The target is a polyketide cyclase/dehydrase/lipid transport protein from Micrococcales.

Target sequence: MATSSRIPGGRPDGTFRTSVSRSTSLGMEALMGAWTDFAAANEDVRGLIVGDVGVSGTEHRITWRAKGRDGESVVVISEPKRNGTAALVVQHLGAETPERNDEVRELWRTILGDFAGGL

Starting binder sequence: GNEEWESKPVGELVNASYEEARRKALRIVRRLERKGYDAVASLDPERLPDGNRWTIIIHAAPDFAAALAA

The predicted pose of the binder on its target:
């Protein structure tokens, strides 16, 4: 059934995706370093993920990955722009309902506001 | 500087390579940049029974979707 993919954030497998993002003045590598340090110390991030964090990069972007609870996962991307600064993008995948998806979007919006305030 | 952005899906490709999807995403970013927006893109890959789908997500200052429609 394809109807779930027409709900905002819906995916063909019946789960939901949300994304939250912010601009920054940091370069790609500095931004991911700052995010990694913040995330390791932030209790709200720790409450959303389980297990170890993986960080990998290409010349195009650096990606921080973690599993969440109940089959969810989190991807945080430091995505560079042509001007040499990067944006921080969070993708939260695997929410089972649109209500859970909205809840995690608001949590990530708050977390990124806190992160940005410390930069 | 350091601003909250919007993130919205704006398109998709079915059974395209990563590079094809990335190139399409970058064309959208360049269009926004020509209109004065600061933007990046990401791709959400999804496996379908008959192939892959790439959802293109744009991240940019609020109200960018109206700029794309113009």
């Amino acid at each position: 059934m394809a109807t779930s993919s027409r709900i905002p954030g819906g995916r063909p497998d019946g789960t939901f995706r949300t994304s939250v993002s912010r601009s920054t003045s940091l370069g790609m590598e500095a931004l991911m370093g700052a995010w990694t340090d913040f995330a390791a110390a932030n209790e709200d991030v720790r409450g959303l993920i389980v297990g170890d964090v993986g960080v990998s990069g290409t010349e195009h972007r650096i990606t921080w990955r973690a599993k969440g609870r109940d089959g969810e996962s989190v991807v945080v991307i430091s995505e560079p722009k042509r001007n040499g600064t990067a944006a921080l993008v969070v993708q939260h995948l695997g929410a089972e309902t649109p209500e859970r998806n909205d809840e995690v979007r608001e949590l990530w919006r708050t977390i990124l506001g806190d992160f940005a305030g410390g930069l | 500087g350091n601003e909250e952005w919007e993130s919205k899906p704006v398109g998709e490709l079915v059974n395209a390579s990563y590079e094809e999807a990335r190139r399409k995403a970058l064309r959208i970013v360049r269009r926004l940049e020509r209109k004065g927006y600061d933007a990046v893109a990401s791709l959400d890959p999804e496996r379908l029974p008959d192939g892959n789908r790439w959802t293109i997500i744009i991240h940019a200052a609020p109200d960018f979707a109206a700029a794309l429609a113009a």

All structures and binding effects described here are computational predictions, not experimental measurements.

For the p.Glu4Trp candidate, we would expect binding to be much weaker than that of the starting design, which serves as the parent sequence. In the binder's N-terminal loop, Glu4 forms a salt bridge with target Arg109. Tryptophan instead lies against target Arg22, Arg109, Leu112 and Gly113, while binder Gly1, Trp5 and Tyr18 lose contacts. The added packing apparently cannot repay these losses.

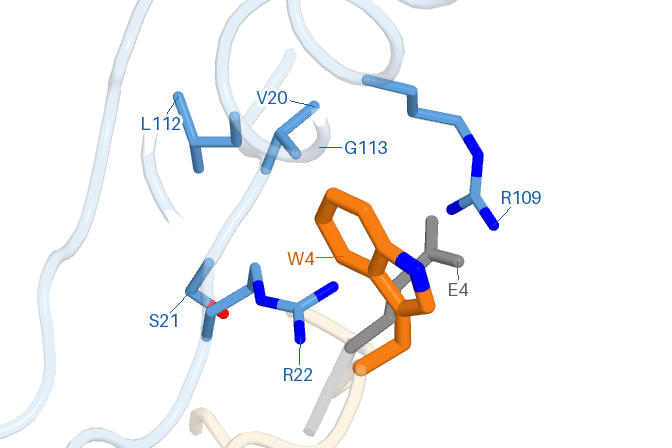
Close-up of p.Glu4Trp, with the old side chain in gray, the new one in orange, and target residues including Arg22, Arg109 and Leu112 in blue. Throughout, dashed lines are the polar contacts of just the one model drawn; the discussion ignores those that don't recur across predictions.

Should p.Thr55Ile be adopted, the target is predicted to be held more weakly. Both side chains, on the binder's third strand, rest against target Arg17, although binder Gly1 loses a backbone hydrogen bond to target Thr24. The smaller, polar threonine may better suit its charged neighbor.

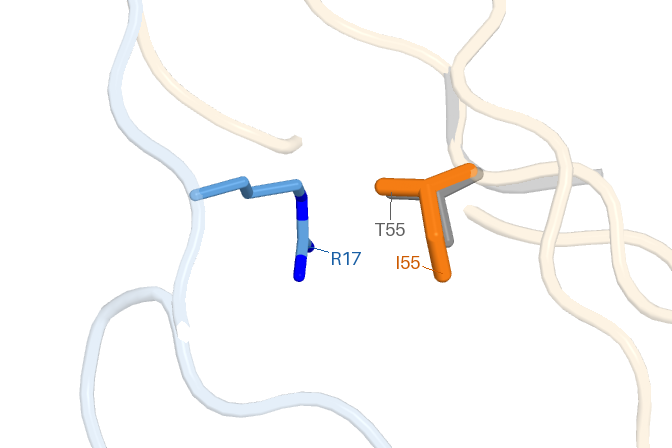
The p.Thr55Ile substitution beside target Arg17.

In the model, p.Pro45His appears beneficial to binding. Pro45, on the binder's second strand, hydrogen-bonds through its backbone to target Arg11, whereas histidine only grazes that residue. The contacts do not explain the gain. This candidate becomes the parent sequence.

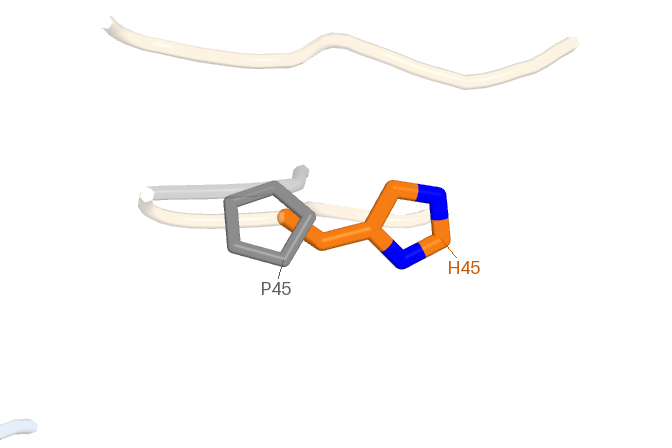
The p.Pro45His substitution, with no target residue near enough to be drawn.

Looking at p.Ser7His, the predicted binding verdict is strongly unfavorable. Ser7, on the binder's first strand, sits against target Ser19 and hydrogen-bonds to target Ser21. Histidine bonds to the Ser19 backbone instead, and binder Tyr18 and Thr55 lose their contacts with target Arg61 and Arg17, respectively. The ring may be too bulky for this close approach.

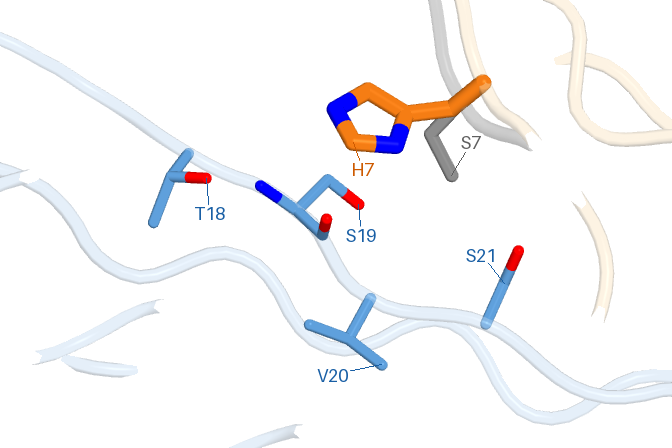
The p.Ser7His substitution alongside target Ser19, Val20 and Ser21.

With p.Glu4Arg and p.Ile57Thr in place, the modelled binder appears to underperform the parent sequence by a wide margin. Arginine replaces the salt bridge to target Arg109 with a like-charge encounter. On the third strand, threonine gives up isoleucine's marginal contacts with target Arg17, Ser19 and Gln91. Repulsion is a plausible contributor, but this candidate cannot separate the two substitutions.

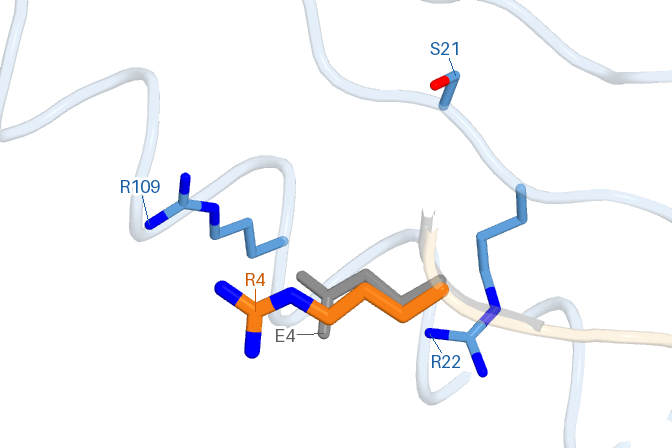
The p.Glu4Arg substitution near target Ser21, Arg22 and Arg109.

The p.Asp44Glu candidate is expected to bind the target far less tightly than the parent sequence. Asp44, on the binder's second strand, forms salt bridges with target Arg11 and Arg17. Glutamate keeps both, but binder Tyr18 and Thr55 again lose their contacts. The extra methylene may shift how the binder sits, suggesting that reach matters as well as charge.

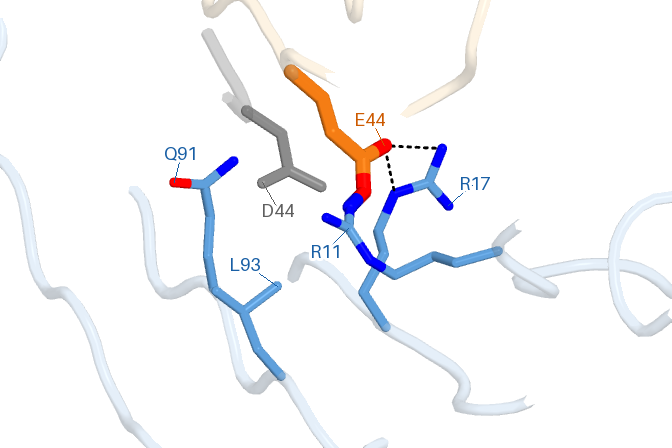
The p.Asp44Glu substitution with target Arg11, Arg17, Gln91 and Leu93.

For the candidate combining p.Glu6Lys and p.Asp44Gln, we would expect binding to be much weaker than the parent sequence's. The binder adopts a different pose, in which Gln44 hydrogen-bonds to target Asp52 and no longer pairs with target Arg11 and Arg17. On the first strand, Lys6 loses glutamate's faint contact with target Ser21. Neutralizing position 44 may release an anchor, although the charge reversal could also contribute.

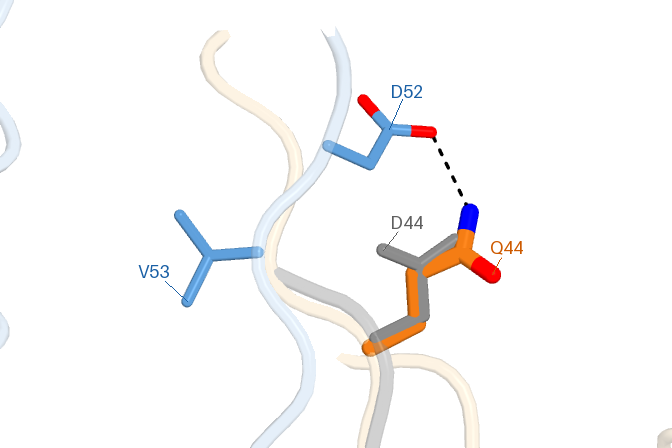
The p.Asp44Gln substitution near target Asp52 and Val53, with the old binder laid onto the new pose.

Should p.Glu4Phe be adopted, the target is predicted to be held far more weakly. The ring contacts target Val20, Arg22, Arg109 and Leu112, but the salt bridge disappears, as do contacts made by binder Gly1, Trp5 and Thr55. As with tryptophan, aromatic surface seems a poor exchange for the negative charge.

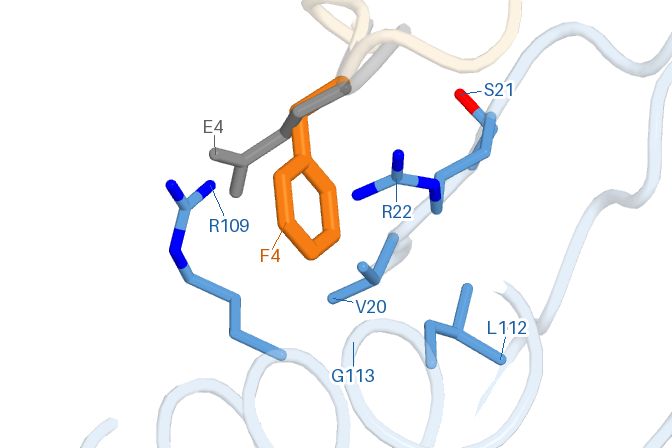
The p.Glu4Phe substitution among target Val20, Arg22, Arg109 and Leu112.

Together, p.Glu3Asp and p.Thr55Met appear detrimental to predicted binding. Binder position 3, in the N-terminal loop, hydrogen-bonds to target Ser23 through its backbone, and aspartate preserves this arrangement. Methionine at position 55 loses the contact with target Arg17. That loss offers the more visible explanation, though neither substitution is tested alone.

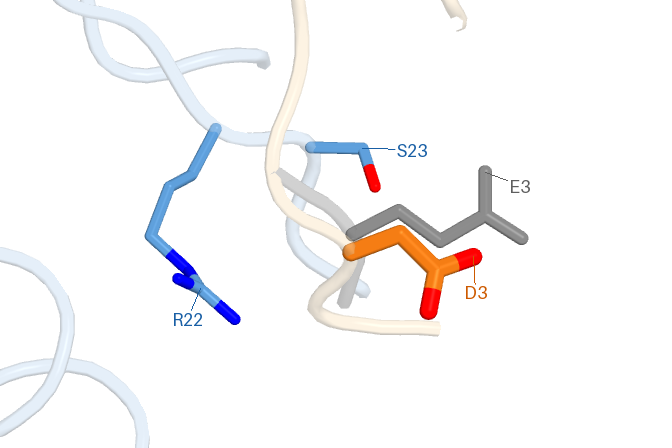
The p.Glu3Asp substitution beside target Arg22 and Ser23.

Looking at p.His59Tyr, the computed binding verdict is strongly unfavorable. His59, on the binder's third strand, nestles against target Ser21 and Val89. With tyrosine, the binder cannot be placed reliably, so its new contacts are unknown. The larger ring may not fit.

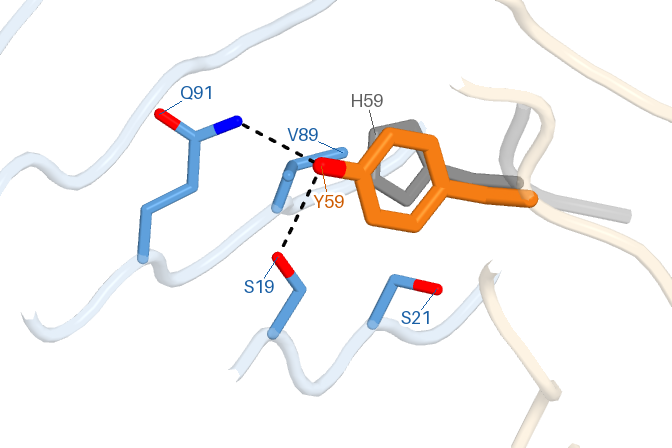
The p.His59Tyr substitution with target Ser19, Ser21, Val89 and Gln91.

With p.Trp5Thr and p.His59Leu in place, the binder is predicted to fall far short of the parent sequence. Trp5, in the binder's N-terminal loop, ordinarily covers target Ser21, Arg22, Ser23 and Ala87, while binder His59 meets Ser21 and Val89. No dependable pose emerges without these rings, and the loss cannot be apportioned between them.

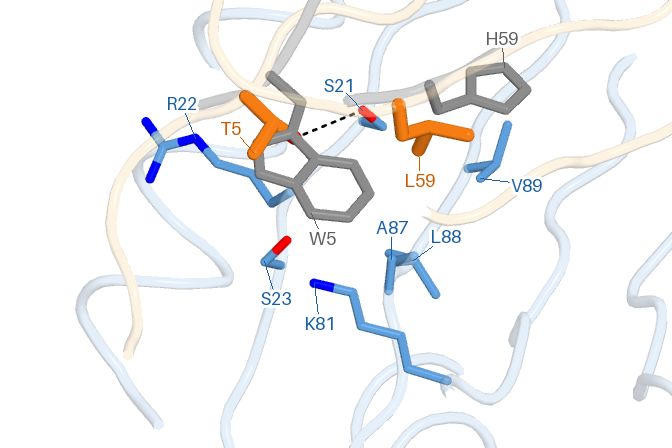
The p.Trp5Thr and p.His59Leu substitutions near target Ser21, Ser23, Ala87 and Val89.

The p.Arg30Lys candidate is expected to bind about as well as the parent sequence. Arg30, on the binder's first helix, touches target Arg82 despite their like charges, whereas lysine makes no lasting contact. Lost packing and relieved repulsion may offset each other, and binder Arg53 also comes near the like-charged target Arg17. The substitution is not carried forward.

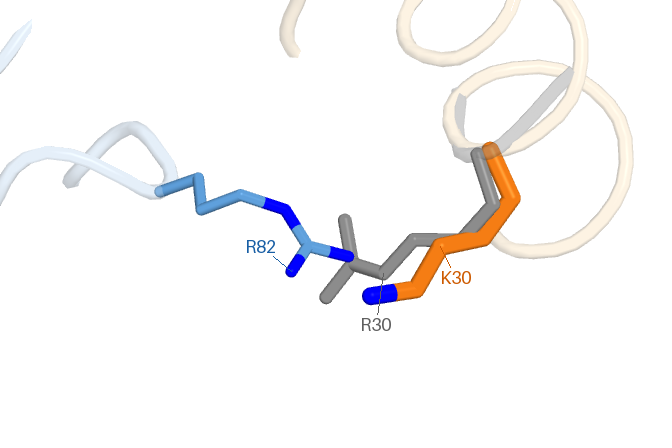
The p.Arg30Lys substitution near target Arg82.

For the candidate carrying p.Val14Pro and p.Asp38Glu, we would expect binding to be stronger than the parent sequence's. Position 14, on the first strand, has no stable target contact with either residue. In a binder loop, Glu38 keeps the salt bridge to target Lys81 and adds a hydrogen bond to target Asn83, while binder Arg30 stops resting on target Arg82. The longer reach plausibly helps, but an indirect effect of proline cannot be excluded. Both substitutions enter the parent sequence.

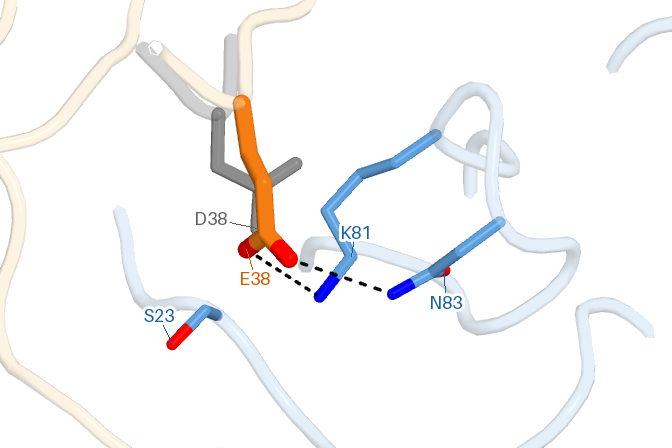
The p.Asp38Glu substitution with target Ser23, Lys81 and Asn83.

Should p.Tyr18Glu be adopted, the target is predicted to be held more tightly. Tyr18, on the binder's first helix, hydrogen-bonds to target Arg61, whereas glutamate has no persistent partner. Direct contacts do not account for the gain, although longer-range attraction to this arginine-rich surface might. The substitution is carried forward.

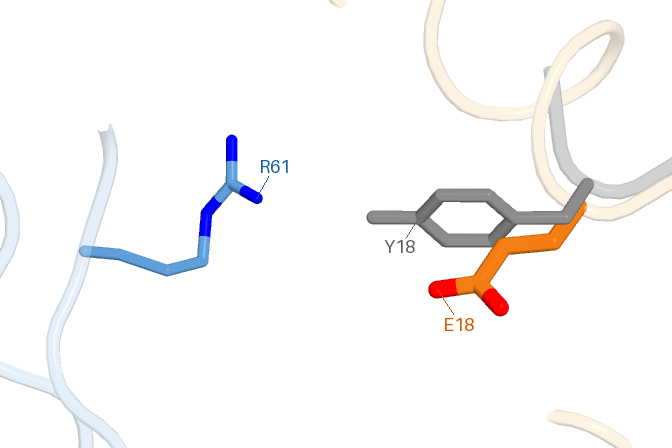
The p.Tyr18Glu substitution near target Arg61.

Applied alone to the updated parent sequence, p.Glu4Arg appears detrimental to computed binding. Arginine forfeits the salt bridge and only brushes target Ser21, Arg22 and Arg109. Binder Leu43 and Thr55 also lose contacts with target Gln91 and Arg17, respectively. Like the aromatic replacements, this points to a preference for an acid at position 4.

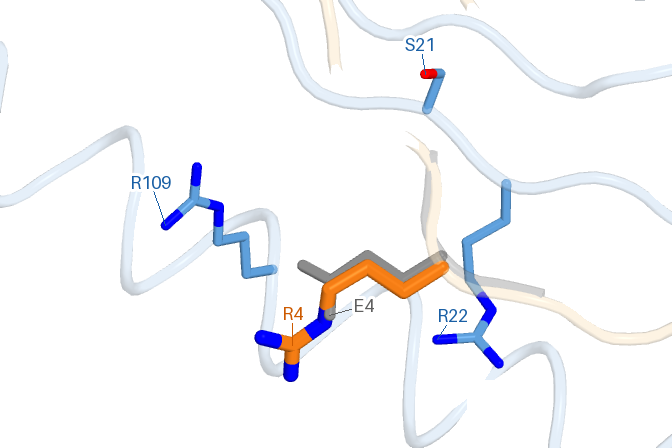
The p.Glu4Arg substitution beside target Ser21, Arg22 and Arg109.

The p.Trp5Thr candidate is expected to bind far less tightly than the parent sequence. Threonine retains the backbone pairing with target Ser21 and adds a side-chain hydrogen bond to it, but loses the indole's packing across target Ser21, Arg22, Ser23, Lys81 and Ala87. Binder Gly1 and Glu3 also lose backbone hydrogen bonds, suggesting that tryptophan helps seat the whole N-terminal segment.

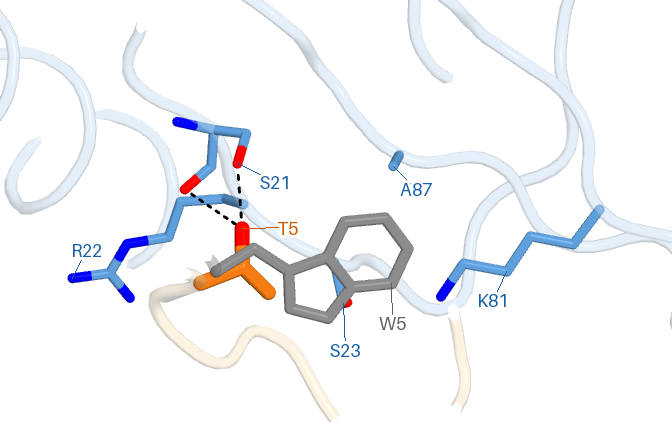
The p.Trp5Thr substitution with target Ser21, Arg22, Ser23, Lys81 and Ala87.

The best design overall carries p.Val14Pro, p.Tyr18Glu, p.Asp38Glu and p.Pro45His. It is predicted to bind far better than the starting design, through a confidently modelled interface.

Final binder sequence: GNEEWESKPVGELPNASEEEARRKALRIVRRLERKGYEAVASLDHERLPDGNRWTIIIHAAPDFAAALAA

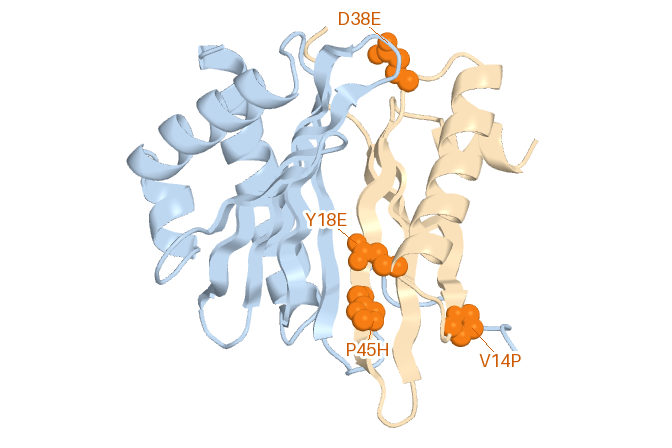
The final complex, with the target in pale blue, the binder in pale orange, and side chains that differ from the start as orange spheres.

Against this target, the predictions favor a binder that pairs its N-terminal backbone with target Ser21 to Ser25 and presents acids to the surrounding basic residues. Binder Glu4 meets target Arg109, Asp44 meets target Arg11 and Arg17, and Glu38 meets target Lys81 and Asn83. Length appears to matter, since aspartate is preferred at position 44, while glutamate is favored at position 38, at least alongside Pro14. Binder His45 and Glu18 are also favored, despite making little or no direct contact.

Along the target's strands, the predictions favor a broad tryptophan ring at binder position 5, a compact histidine at 59, and small hydroxyl-bearing side chains at 7 and 55. They disfavor aromatic or basic residues at position 4, shrinking Trp5, and enlarging Ser7, Asp44, Thr55 or His59.